# Fitting a nanobody to phosphoribosyl-ATP pyrophosphatase

The site considered here on phosphoribosyl-ATP pyrophosphatase mixes helices carrying charged and aromatic side chains with a loop of mostly small residues. A binder has to cover this uneven surface while supplying partners for the polar groups it takes away from water. Every structure and outcome below is a prediction, and none rests on measured binding.

Target sequence: MGERTANVEPRPVGPVLEELAATIAGRWDADPEASYTVRLLKGPEDRVLKKVCEEAVEVALASKDGDHDHVRYEAADLVYHLMVCLERQGVSLEELAGELAARFK

Starting nanobody: QVQLVESGGGLVQAGDSLRLSCAASGRTSGIIATAWFRQAPGKEREFVAAIIMDDGGTYYADSVRGRFTISKDNAKNTVNLRMNSLKSEDTAIYYCAALLNPTLDYFNRPSSYSYWGQGTQVTVSS

A model of the two together, with the target as the first chain:
């Protein structure tokens, strides 16, 4: 357990995800020629959908390798692309949290 | 891991053309974008051009737009930079770089890129 985060400073989950969501949403106004996020937001929908599938596979492969740091790395890539997909669909982070919270007792 | 090796640098005269090549090996399937940066003595590393690996979209610094062309060759797993109408101001070490992590930074920022080659020298004499 203890050393999985040795090279990455732990951060509060909520504030980090809120900041990420706000930053992604802010990219609607950015120059599409200068930003990867804008390409995903304004490009063909299949572009971001493909990335979500690909990154999910990368998480699985990293998990099979038993490489904790690589799993963290690929999981962050997956979360990012998923959140871009949600932004395109108009699903807020608050709505996602509400969905998850409704499943707690 | 990804390894990048540049080639094609050299000494040329102003007005000449030159073609740089970046060969990628290792886990290359995760590369989102490949870019060229350059660094002249005493200056900061400067963005030159980028190509998005999935769809071939390209981006250029204003100083090279219309003179340089970035392209990819999937069969050889290489990314090329064709440099036309070279000027003495183009003299620099040219670096190939790979973007693997989704990033909130822009393509023209070195911090967006996870892996870098060793560089190849381009010298343009007047």
């Amino acid at each position: 357990m203890g050393e999985r985060t040795a090279n990455v400073e732990p951060r509060p989950v909520g504030p980090v995800l809120e900041e990420l969501a706000a930053t992604i949403a802010g990219r609607w106004d950015a120059d599409p020629e200068a930003s990867y996020t804008v390409r995903l937001l304004k490009g063909p929908e299949d572009r971001v959908l493909k990335k979500v599938c690909e990154e999910a596979v990368e998480v699985a492969l990293a998990s099979k390798d038993g490489d904790h740091d690589h799993v963290r790395y690929e999981a962050a890539d997956l979360v990012y692309h998923l959140m871009v997909c949600l932004e395109r669909q108009g699903v807020s982070l608050e709505e996602l949290a509400g969905e998850l919270a409704a499943r707690f007792k | 891991q990804v390894q990048l090796v540049e080639s094609g640098g050299g000494l040329v005269q102003a007005g000449d053309s030159l073609r740089l090549s970046c060969a990628a090996s290792g886990r290359t399937s995760g590369i989102i974008a490949t870019a060229w940066f350059r660094q002249a003595p005493g200056k900061e590393r400067e963005f030159v051009a980028a190509i998005i690996m999935d769809d071939g979209g390209t981006y250029y610094a204003d100083s090279v737009r219309g003179r340089f062309t970035i392209s990819k060759d999937n069969a050889k797993n290489t990314v090329n930079l064709r440099m036309n109408s070279l000027k003495s101001e183009d003299t620099a070490i040219y670096y190939c770089a790979a973007l693997l992590n989704p990033t909130l930074d822009y393509f023209n920022r070195p911090s967006s890129y996870s892996y870098w080659g060793q560089g190849t020298q381009v010298t343009v004499s007047s």

Residues are numbered sequentially along each chain, without an antibody numbering scheme. Each trial modifies the current lead, the best design up to that point. The residues being changed always belong to the binder.

## CDR2 and the flanking loops

Trial 1 is Ile52→Glu/Tyr106→Asn/Ser114→Val. Ile52 in CDR2 rests against target Arg39, Tyr106 in CDR3 covers target Ala34 and Ser35, and Ser114 makes no lasting contact. Under these changes, predicted binding is far worse. No reliable pose emerges, so the cause is uncertain, though replacing two packing residues with polar ones may contribute.

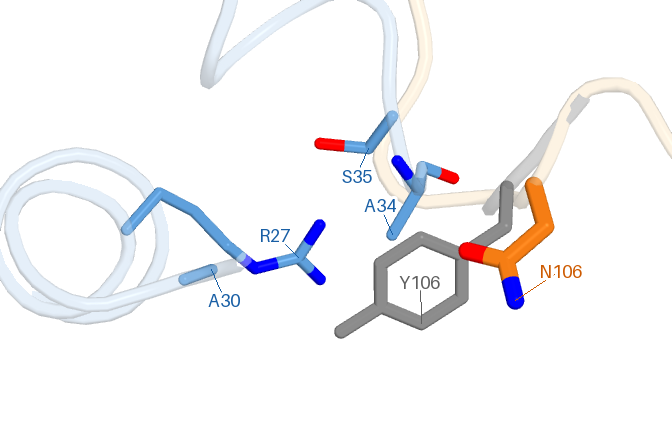
Tyr106→Asn near target Arg27, Ala30, Ala34 and Ser35, with the old side chain gray, the new one orange and target residues blue. Each close-up shows one of several predicted models, with close polar atoms joined by dashes; the text counts only contacts that most of the models share.

Trial 2, Ile52→Tyr/Asp54→Tyr/Tyr106→Arg, alters the same two packing residues and Asp54, which lies near the like-charged target Glu54. With these changes, the complex is expected to form less readily. The model cannot place this variant confidently, and any relief of charge repulsion does not produce a net gain.

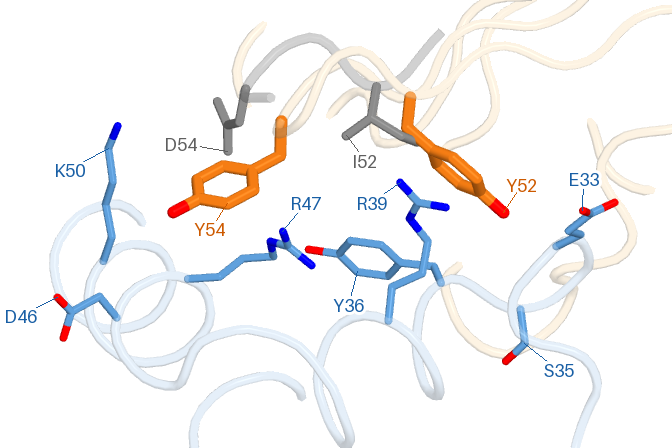
Asp54→Tyr and Ile52→Tyr, with target residues including Tyr36, Arg39, Arg47 and Lys50.

Trial 3 is Ile32→Tyr/Asn101→Arg/Leu104→Gln. Ile32 in CDR1 touches target Tyr36, and Asn101 hydrogen-bonds to target Tyr73. Leu104 lies against target Leu20, Thr23 and Tyr80, with a backbone hydrogen bond to target Arg27. According to the structural model, the combination decreases binding. Without a dependable pose, no single change can be blamed.

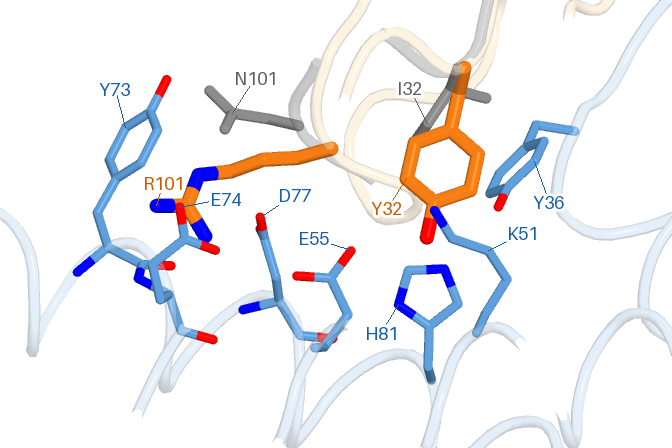
Ile32→Tyr and Asn101→Arg laid onto the earlier design's pose, near target Tyr36, Tyr73, Glu74 and Asp77.

Trial 4, Ile32→Phe/Thr34→Met/Ile52→Glu, changes the residues touching target Tyr36 and Arg39, along with Thr34, which has no regular partner. Our model suggests that recognition is essentially unaffected, so the starting design remains the lead. Phe32 still meets Tyr36, and Glu52 forms a salt bridge with target Arg47, but binder Asp55 loses its bridge to Arg39. The gains and losses may cancel.

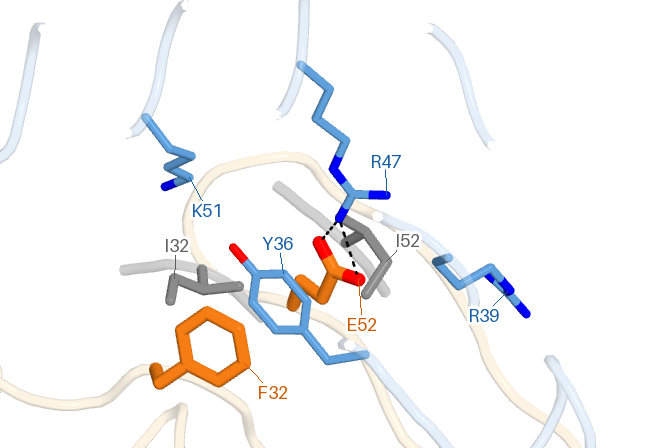
Ile52→Glu and Ile32→Phe beside target Tyr36, Arg39, Arg47 and Lys51.

Trial 5, Ile52→Val, removes one carbon from the side chain resting on target Arg39. Once it is introduced, the nanobody becomes a tighter binder in the model, and this variant is the new lead. Val52 keeps its contact while the pose shifts. Binder Asp54 gains a salt bridge with target Lys51, and the backbones of binder Gly30 and Pro102 bond to target Tyr73 and Thr37, respectively. Asn101 and Leu104 give up their hydrogen bonds. The smaller, still nonpolar side chain probably lets the whole nanobody settle differently.

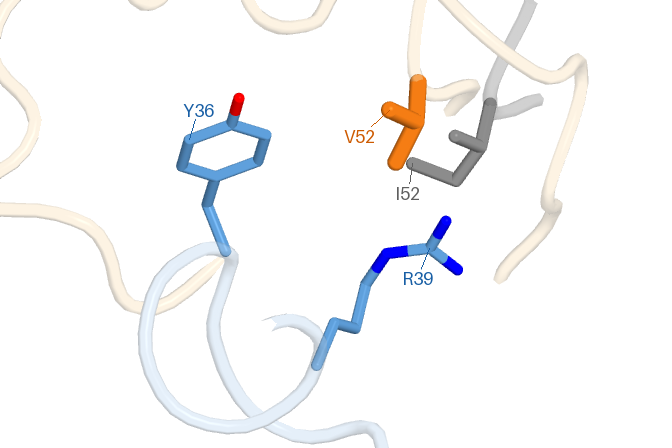
Ile52→Val next to target Tyr36 and Arg39.

## CDR3 and CDR1 between target Arg27 and Tyr73

Trial 6 is Val52→Asn/Asp105→Asn/Tyr106→Pro. Val52 touches target Arg39. In the lead's pose, Asp105 pairs with target Arg27 and hydrogen-bonds along target Ser35, Tyr36 and Thr37, while Tyr106 spans target Arg27, Ala30, Ala34 and Ser35. Computed binding shows a large loss relative to the lead, and no trustworthy pose is found. Asparagine lacks aspartate's charge, and proline removes both an aromatic ring and a backbone NH, any of which could weaken this network.

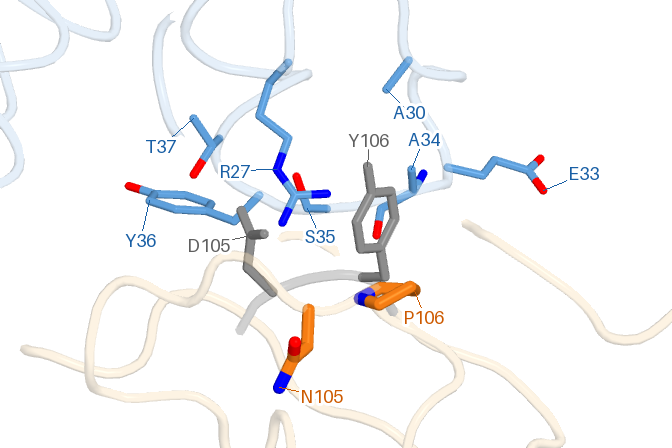
Asp105→Asn and Tyr106→Pro beside target Arg27 and the stretch from Glu33 to Thr37.

Trial 7 is Gly30→Arg/Leu99→Met/Thr103→Val. Gly30 bonds through its backbone to target Tyr73, and Leu99 has no steady partner. Thr103 touches target Leu20 and makes a backbone hydrogen bond to target Arg27. Under these changes, predicted binding is far better, and all three are carried forward. Arg30 lies against Tyr73, Met99 grazes target Tyr36, and Val103 keeps the backbone bond. Arginine's contact with the ring may help, as may removing a hydroxyl near a leucine, but the contributions cannot be separated.

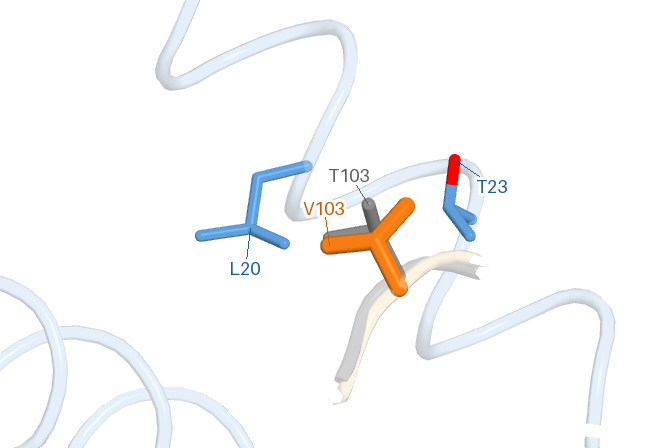
Thr103→Val near target Leu20 and Thr23.

## Around the target's basic patch

Trial 8 is Asp54→Gly/Gly57→Ser/Leu100→Tyr. Asp54 bridges to target Lys51, while Gly57 and Leu100 only brush target Arg39 and Tyr73, respectively. If the binder undergoes these changes, the complex is expected to form much less readily. Ser57 gains a hydrogen bond to Arg39, but Gly54 loses touch with the target and Tyr100 adds little. The Lys51 bridge may be worth more than escaping the repulsion of target Glu54.

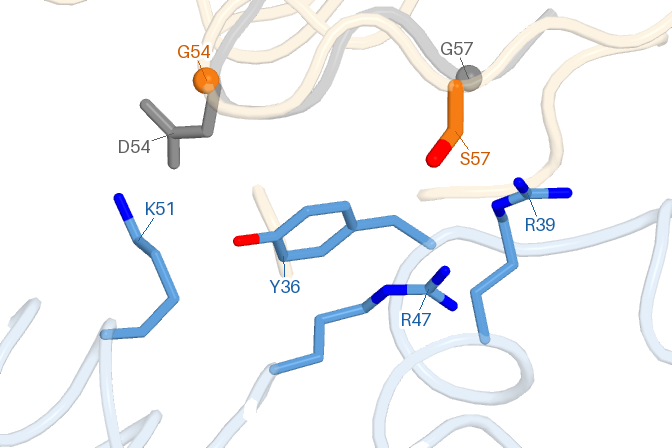
Asp54→Gly and Gly57→Ser near target Tyr36, Arg39, Arg47 and Lys51.

Trial 9, Leu100→Phe/Val103→Lys, alters the light contact with target Tyr73 and the residue whose backbone bonds to target Arg27. According to the structural model, binding decreases sharply. The pose moves: Phe100 meets Tyr73, binder Arg30 leaves that ring for target Glu55, Glu74 and Asp77, and position 103 loses its bond. Lysine may sit poorly near the positive Arg27, and the new salt bridges do not compensate.

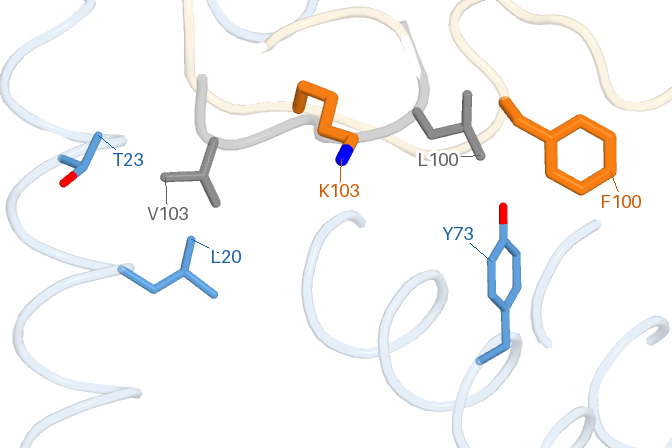
Val103→Lys and Leu100→Phe with target Leu20, Thr23 and Tyr73.

Trial 10, Asp55→Gly, removes a carboxylate that pairs with target Arg39 and Arg47. Our model suggests that this greatly hinders recognition. Gly55 scarcely reaches Arg39, and binder Phe107 loses contact with that arginine too. Because the change stands alone, it is good evidence that Asp55 matters, most likely by balancing the two positive charges.

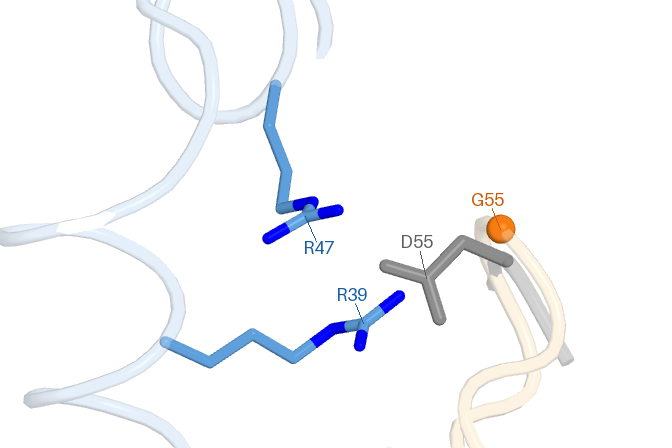
Asp55→Gly facing target Arg39 and Arg47.

## The target loop and neighboring helices

Trial 11 is Val52→Leu/Gly57→Asn/Tyr106→Ile. Val52 now touches target Tyr36 and Arg39, Gly57 grazes Arg39, and Tyr106 covers target Arg27, Ala30, Ala34 and Ser35. Once these changes are introduced, the nanobody is predicted to be a far weaker binder. No convincing pose remains to explain why, although added bulk in CDR2 and the missing ring are both candidates.

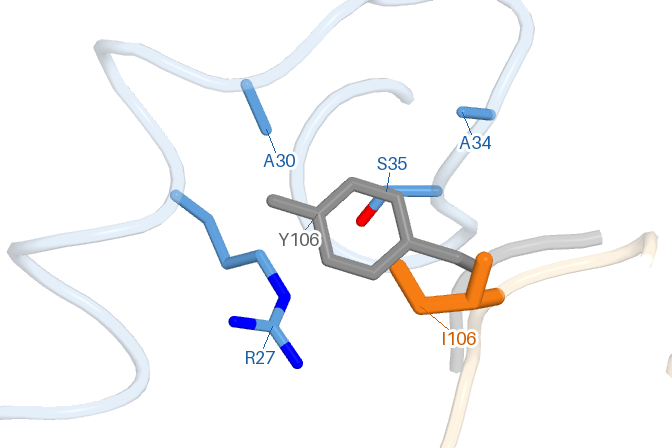
Tyr106→Ile near target Arg27, Ala30, Ala34 and Ser35.

Trial 12 is Val103→Ala/Phe107→His. Val103 bonds through its backbone to target Arg27. Phe107 lies across target Glu33 to Tyr36 and Arg39, with a backbone hydrogen bond to Ala34. Modelled binding falls far below that of the lead, and the pose is undetermined. Histidine's smaller, more polar ring may cover this broad patch poorly, though Ala103 could also contribute.

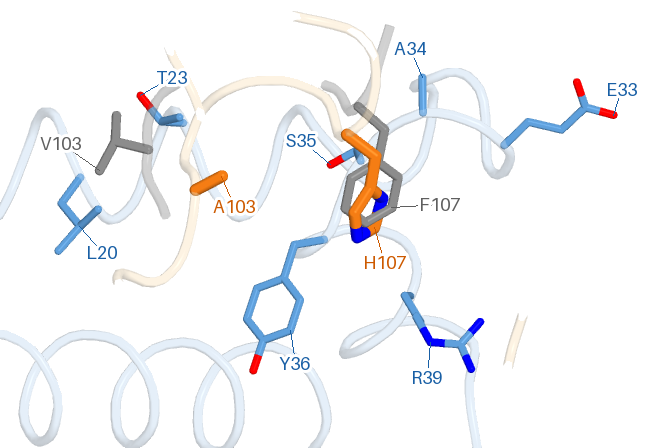
Phe107→His and Val103→Ala, with target residues including Leu20, Ala34, Tyr36 and Arg39.

Trial 13 is Arg27→Asn/Gly57→Trp/Val103→Gln. The binder's own Arg27 brushes target Asp67, Gly57 brushes target Arg39, and Val103 bonds to target Arg27. Under these changes, predicted binding is far worse. Asn27 reaches target Met1 and Glu3, Trp57 lies on Arg39, and Gln103 touches target Leu20 and Tyr80 but lacks the backbone bond. Binder Val52 loses its packing, which suggests that the new contacts displace more useful ones.

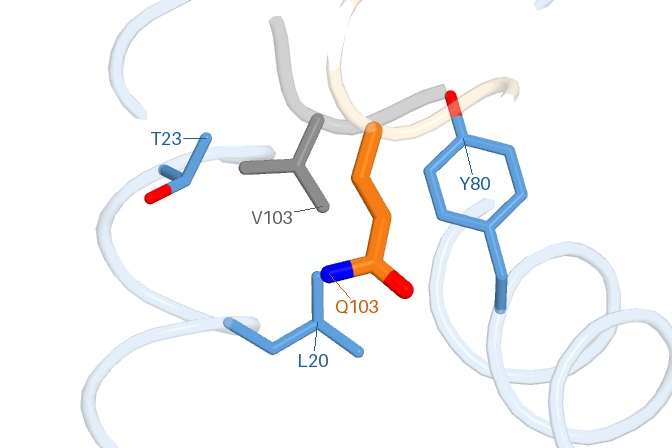
Val103→Gln beside target Leu20, Thr23 and Tyr80.

Trial 14 is Ile32→Leu/Asp105→Glu/Tyr106→Asn. Ile32 touches target Tyr36, while Asp105 and Tyr106 hold target Arg27 and the loop beyond it. With these changes, the complex is expected to form much less readily. Leu32 keeps its contact in a shifted pose, but Glu105 hardly reaches Arg27 and Asn106 touches only target Ala34. Glutamate preserves the charge, yet its extra length may misplace the carboxylate for the hydrogen bonds that aspartate makes.

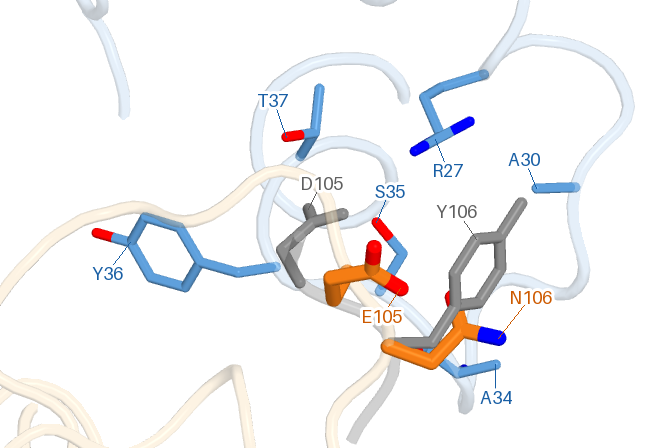
Asp105→Glu and Tyr106→Asn near target Arg27, Ala30 and Ala34 through Thr37.

Trial 15 is Ile32→Met/Asp55→Glu/Tyr59→Ser. Ile32 meets target Tyr36, Asp55 bridges target Arg39 and Arg47, and Tyr59 rests on target Glu33 and Ala34. According to the structural model, binding decreases greatly. Met32 retains its contact, and Ser59 bonds to the Glu33 backbone but leaves Ala34. Glu55 touches Arg47 without forming either salt bridge, so the reach of the acid probably matters here too.

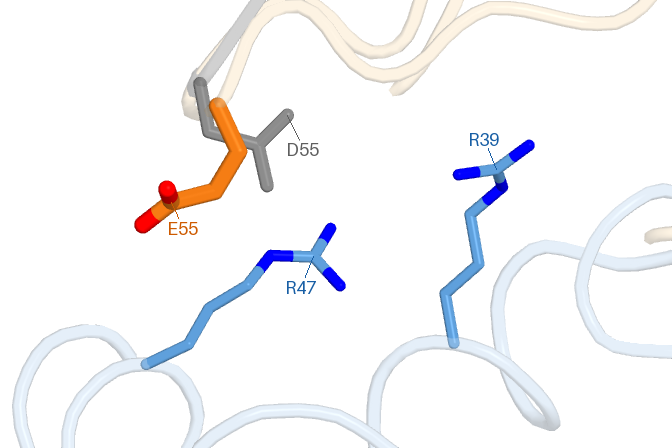
Asp55→Glu facing target Arg39 and Arg47.

Trial 16, Tyr59→Phe/Phe107→Leu, changes two rings that touch target Glu33 and Ala34, with Phe107 extending to target Ser35, Tyr36 and Arg39. Our model suggests that this strongly hinders recognition. Phe59 preserves tyrosine's contacts, whereas Leu107 holds only Ala34, and binder Asp54 loses its bridge to target Lys51. Reduced coverage at 107 is the likelier cause, though it is not tested alone.

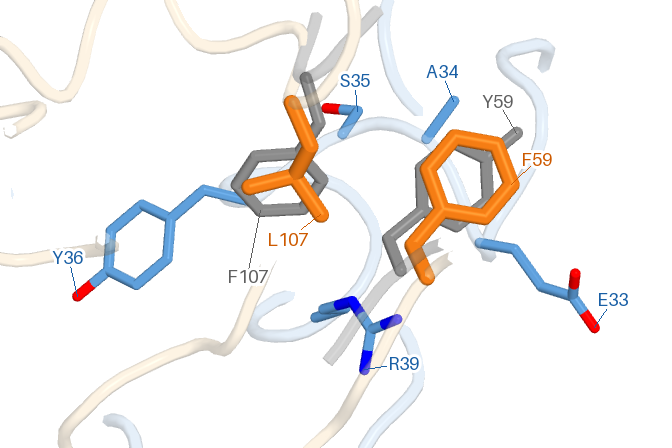
Phe107→Leu and Tyr59→Phe against target Glu33 through Tyr36 and Arg39.

Trial 17 is Pro102→Gln/Leu104→Arg. Pro102 touches target Tyr36 and Tyr80 and bonds through its backbone to target Thr37, while Leu104 no longer has a steady partner. Once these changes are introduced, the nanobody is predicted to bind more tightly, and both enter the lead. Gln102 keeps proline's contacts and adds a hydrogen bond to target Asp77, a plausible source of the gain. Arg104 makes no lasting contact, but an indirect effect remains possible.

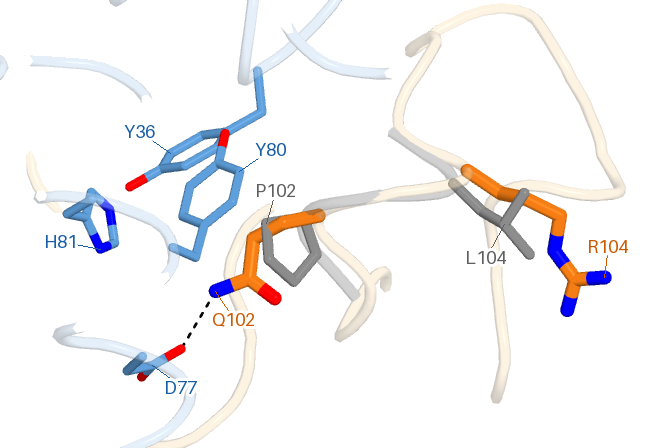
Pro102→Gln and Leu104→Arg near target Tyr36, Asp77, Tyr80 and His81.

Trial 18 is Ile32→Phe/Tyr106→Ile. Ile32 touches target Tyr36, and Tyr106 spans target Arg27, Ala30, Ala34 and Ser35. Computed binding shows a large loss relative to the lead. Phe32 stays on Tyr36, but Ile106 touches only Arg27, and the pose shifts, breaking the bridge from binder Asp55 to target Arg39. Since Phe32 was tolerated in trial 4, albeit in another background, the missing tyrosine is the stronger suspect.

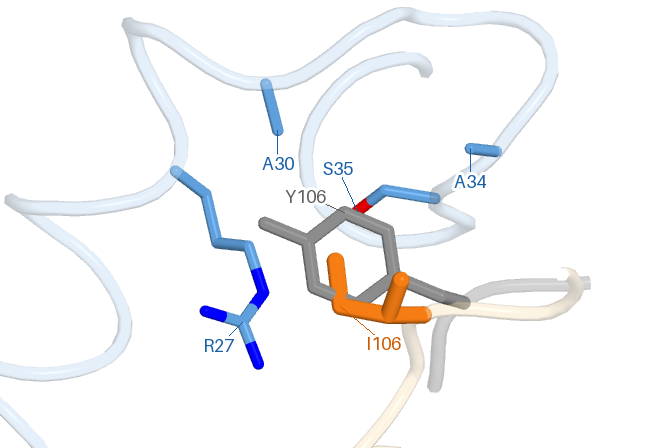
Tyr106→Ile beside target Arg27, Ala30, Ala34 and Ser35.

## The interface as a whole

The best design is the lead from trial 17, carrying Gly30→Arg/Ile52→Val/Leu99→Met/Pro102→Gln/Thr103→Val/Leu104→Arg. It has a confidently modelled interface and is predicted to bind far better than the starting nanobody.

Its sequence: QVQLVESGGGLVQAGDSLRLSCAASGRTSRIIATAWFRQAPGKEREFVAAIVMDDGGTYYADSVRGRFTISKDNAKNTVNLRMNSLKSEDTAIYYCAAMLNQVRDYFNRPSSYSYWGQGTQVTVSS

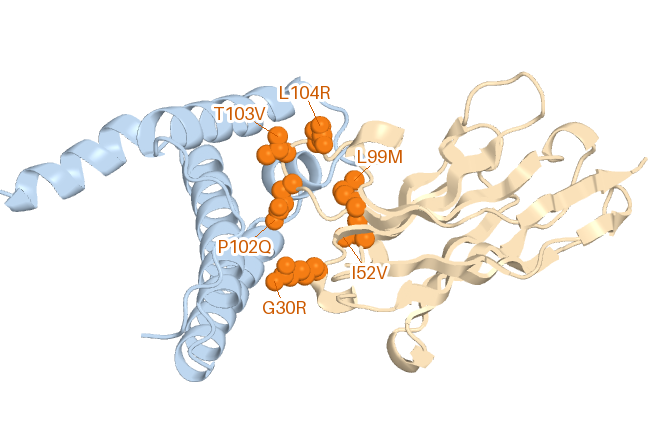
The whole final complex, with the target pale blue, the binder pale orange and side chains that differ from the start as orange spheres.

The predictions favor short acidic side chains facing the target's positive charges: binder Asp55 at Arg39 and Arg47, Asp54 at Lys51, and Asp105 at Arg27, where it also hydrogen-bonds along Ser35 to Thr37. They favor broad aromatic cover over the target loop around Ala34, from binder Tyr106 and Phe107 with support from Tyr59. Compact, nonpolar Val52 suits target Tyr36 and Arg39, with binder Ile32 also on Tyr36. Binder Arg30 on target Tyr73, Gln102 reaching target Asp77, and Val103 bonding through its backbone to target Arg27 complete the preferred arrangement.

The predictions argue against removing those acids, lengthening them at 55 or 105, replacing the rings at 106 and 107, or trading established contacts for new ones that shift the pose. Only Ile52→Val and Asp55→Gly are tested alone, so the other preferences are inferences from combined changes.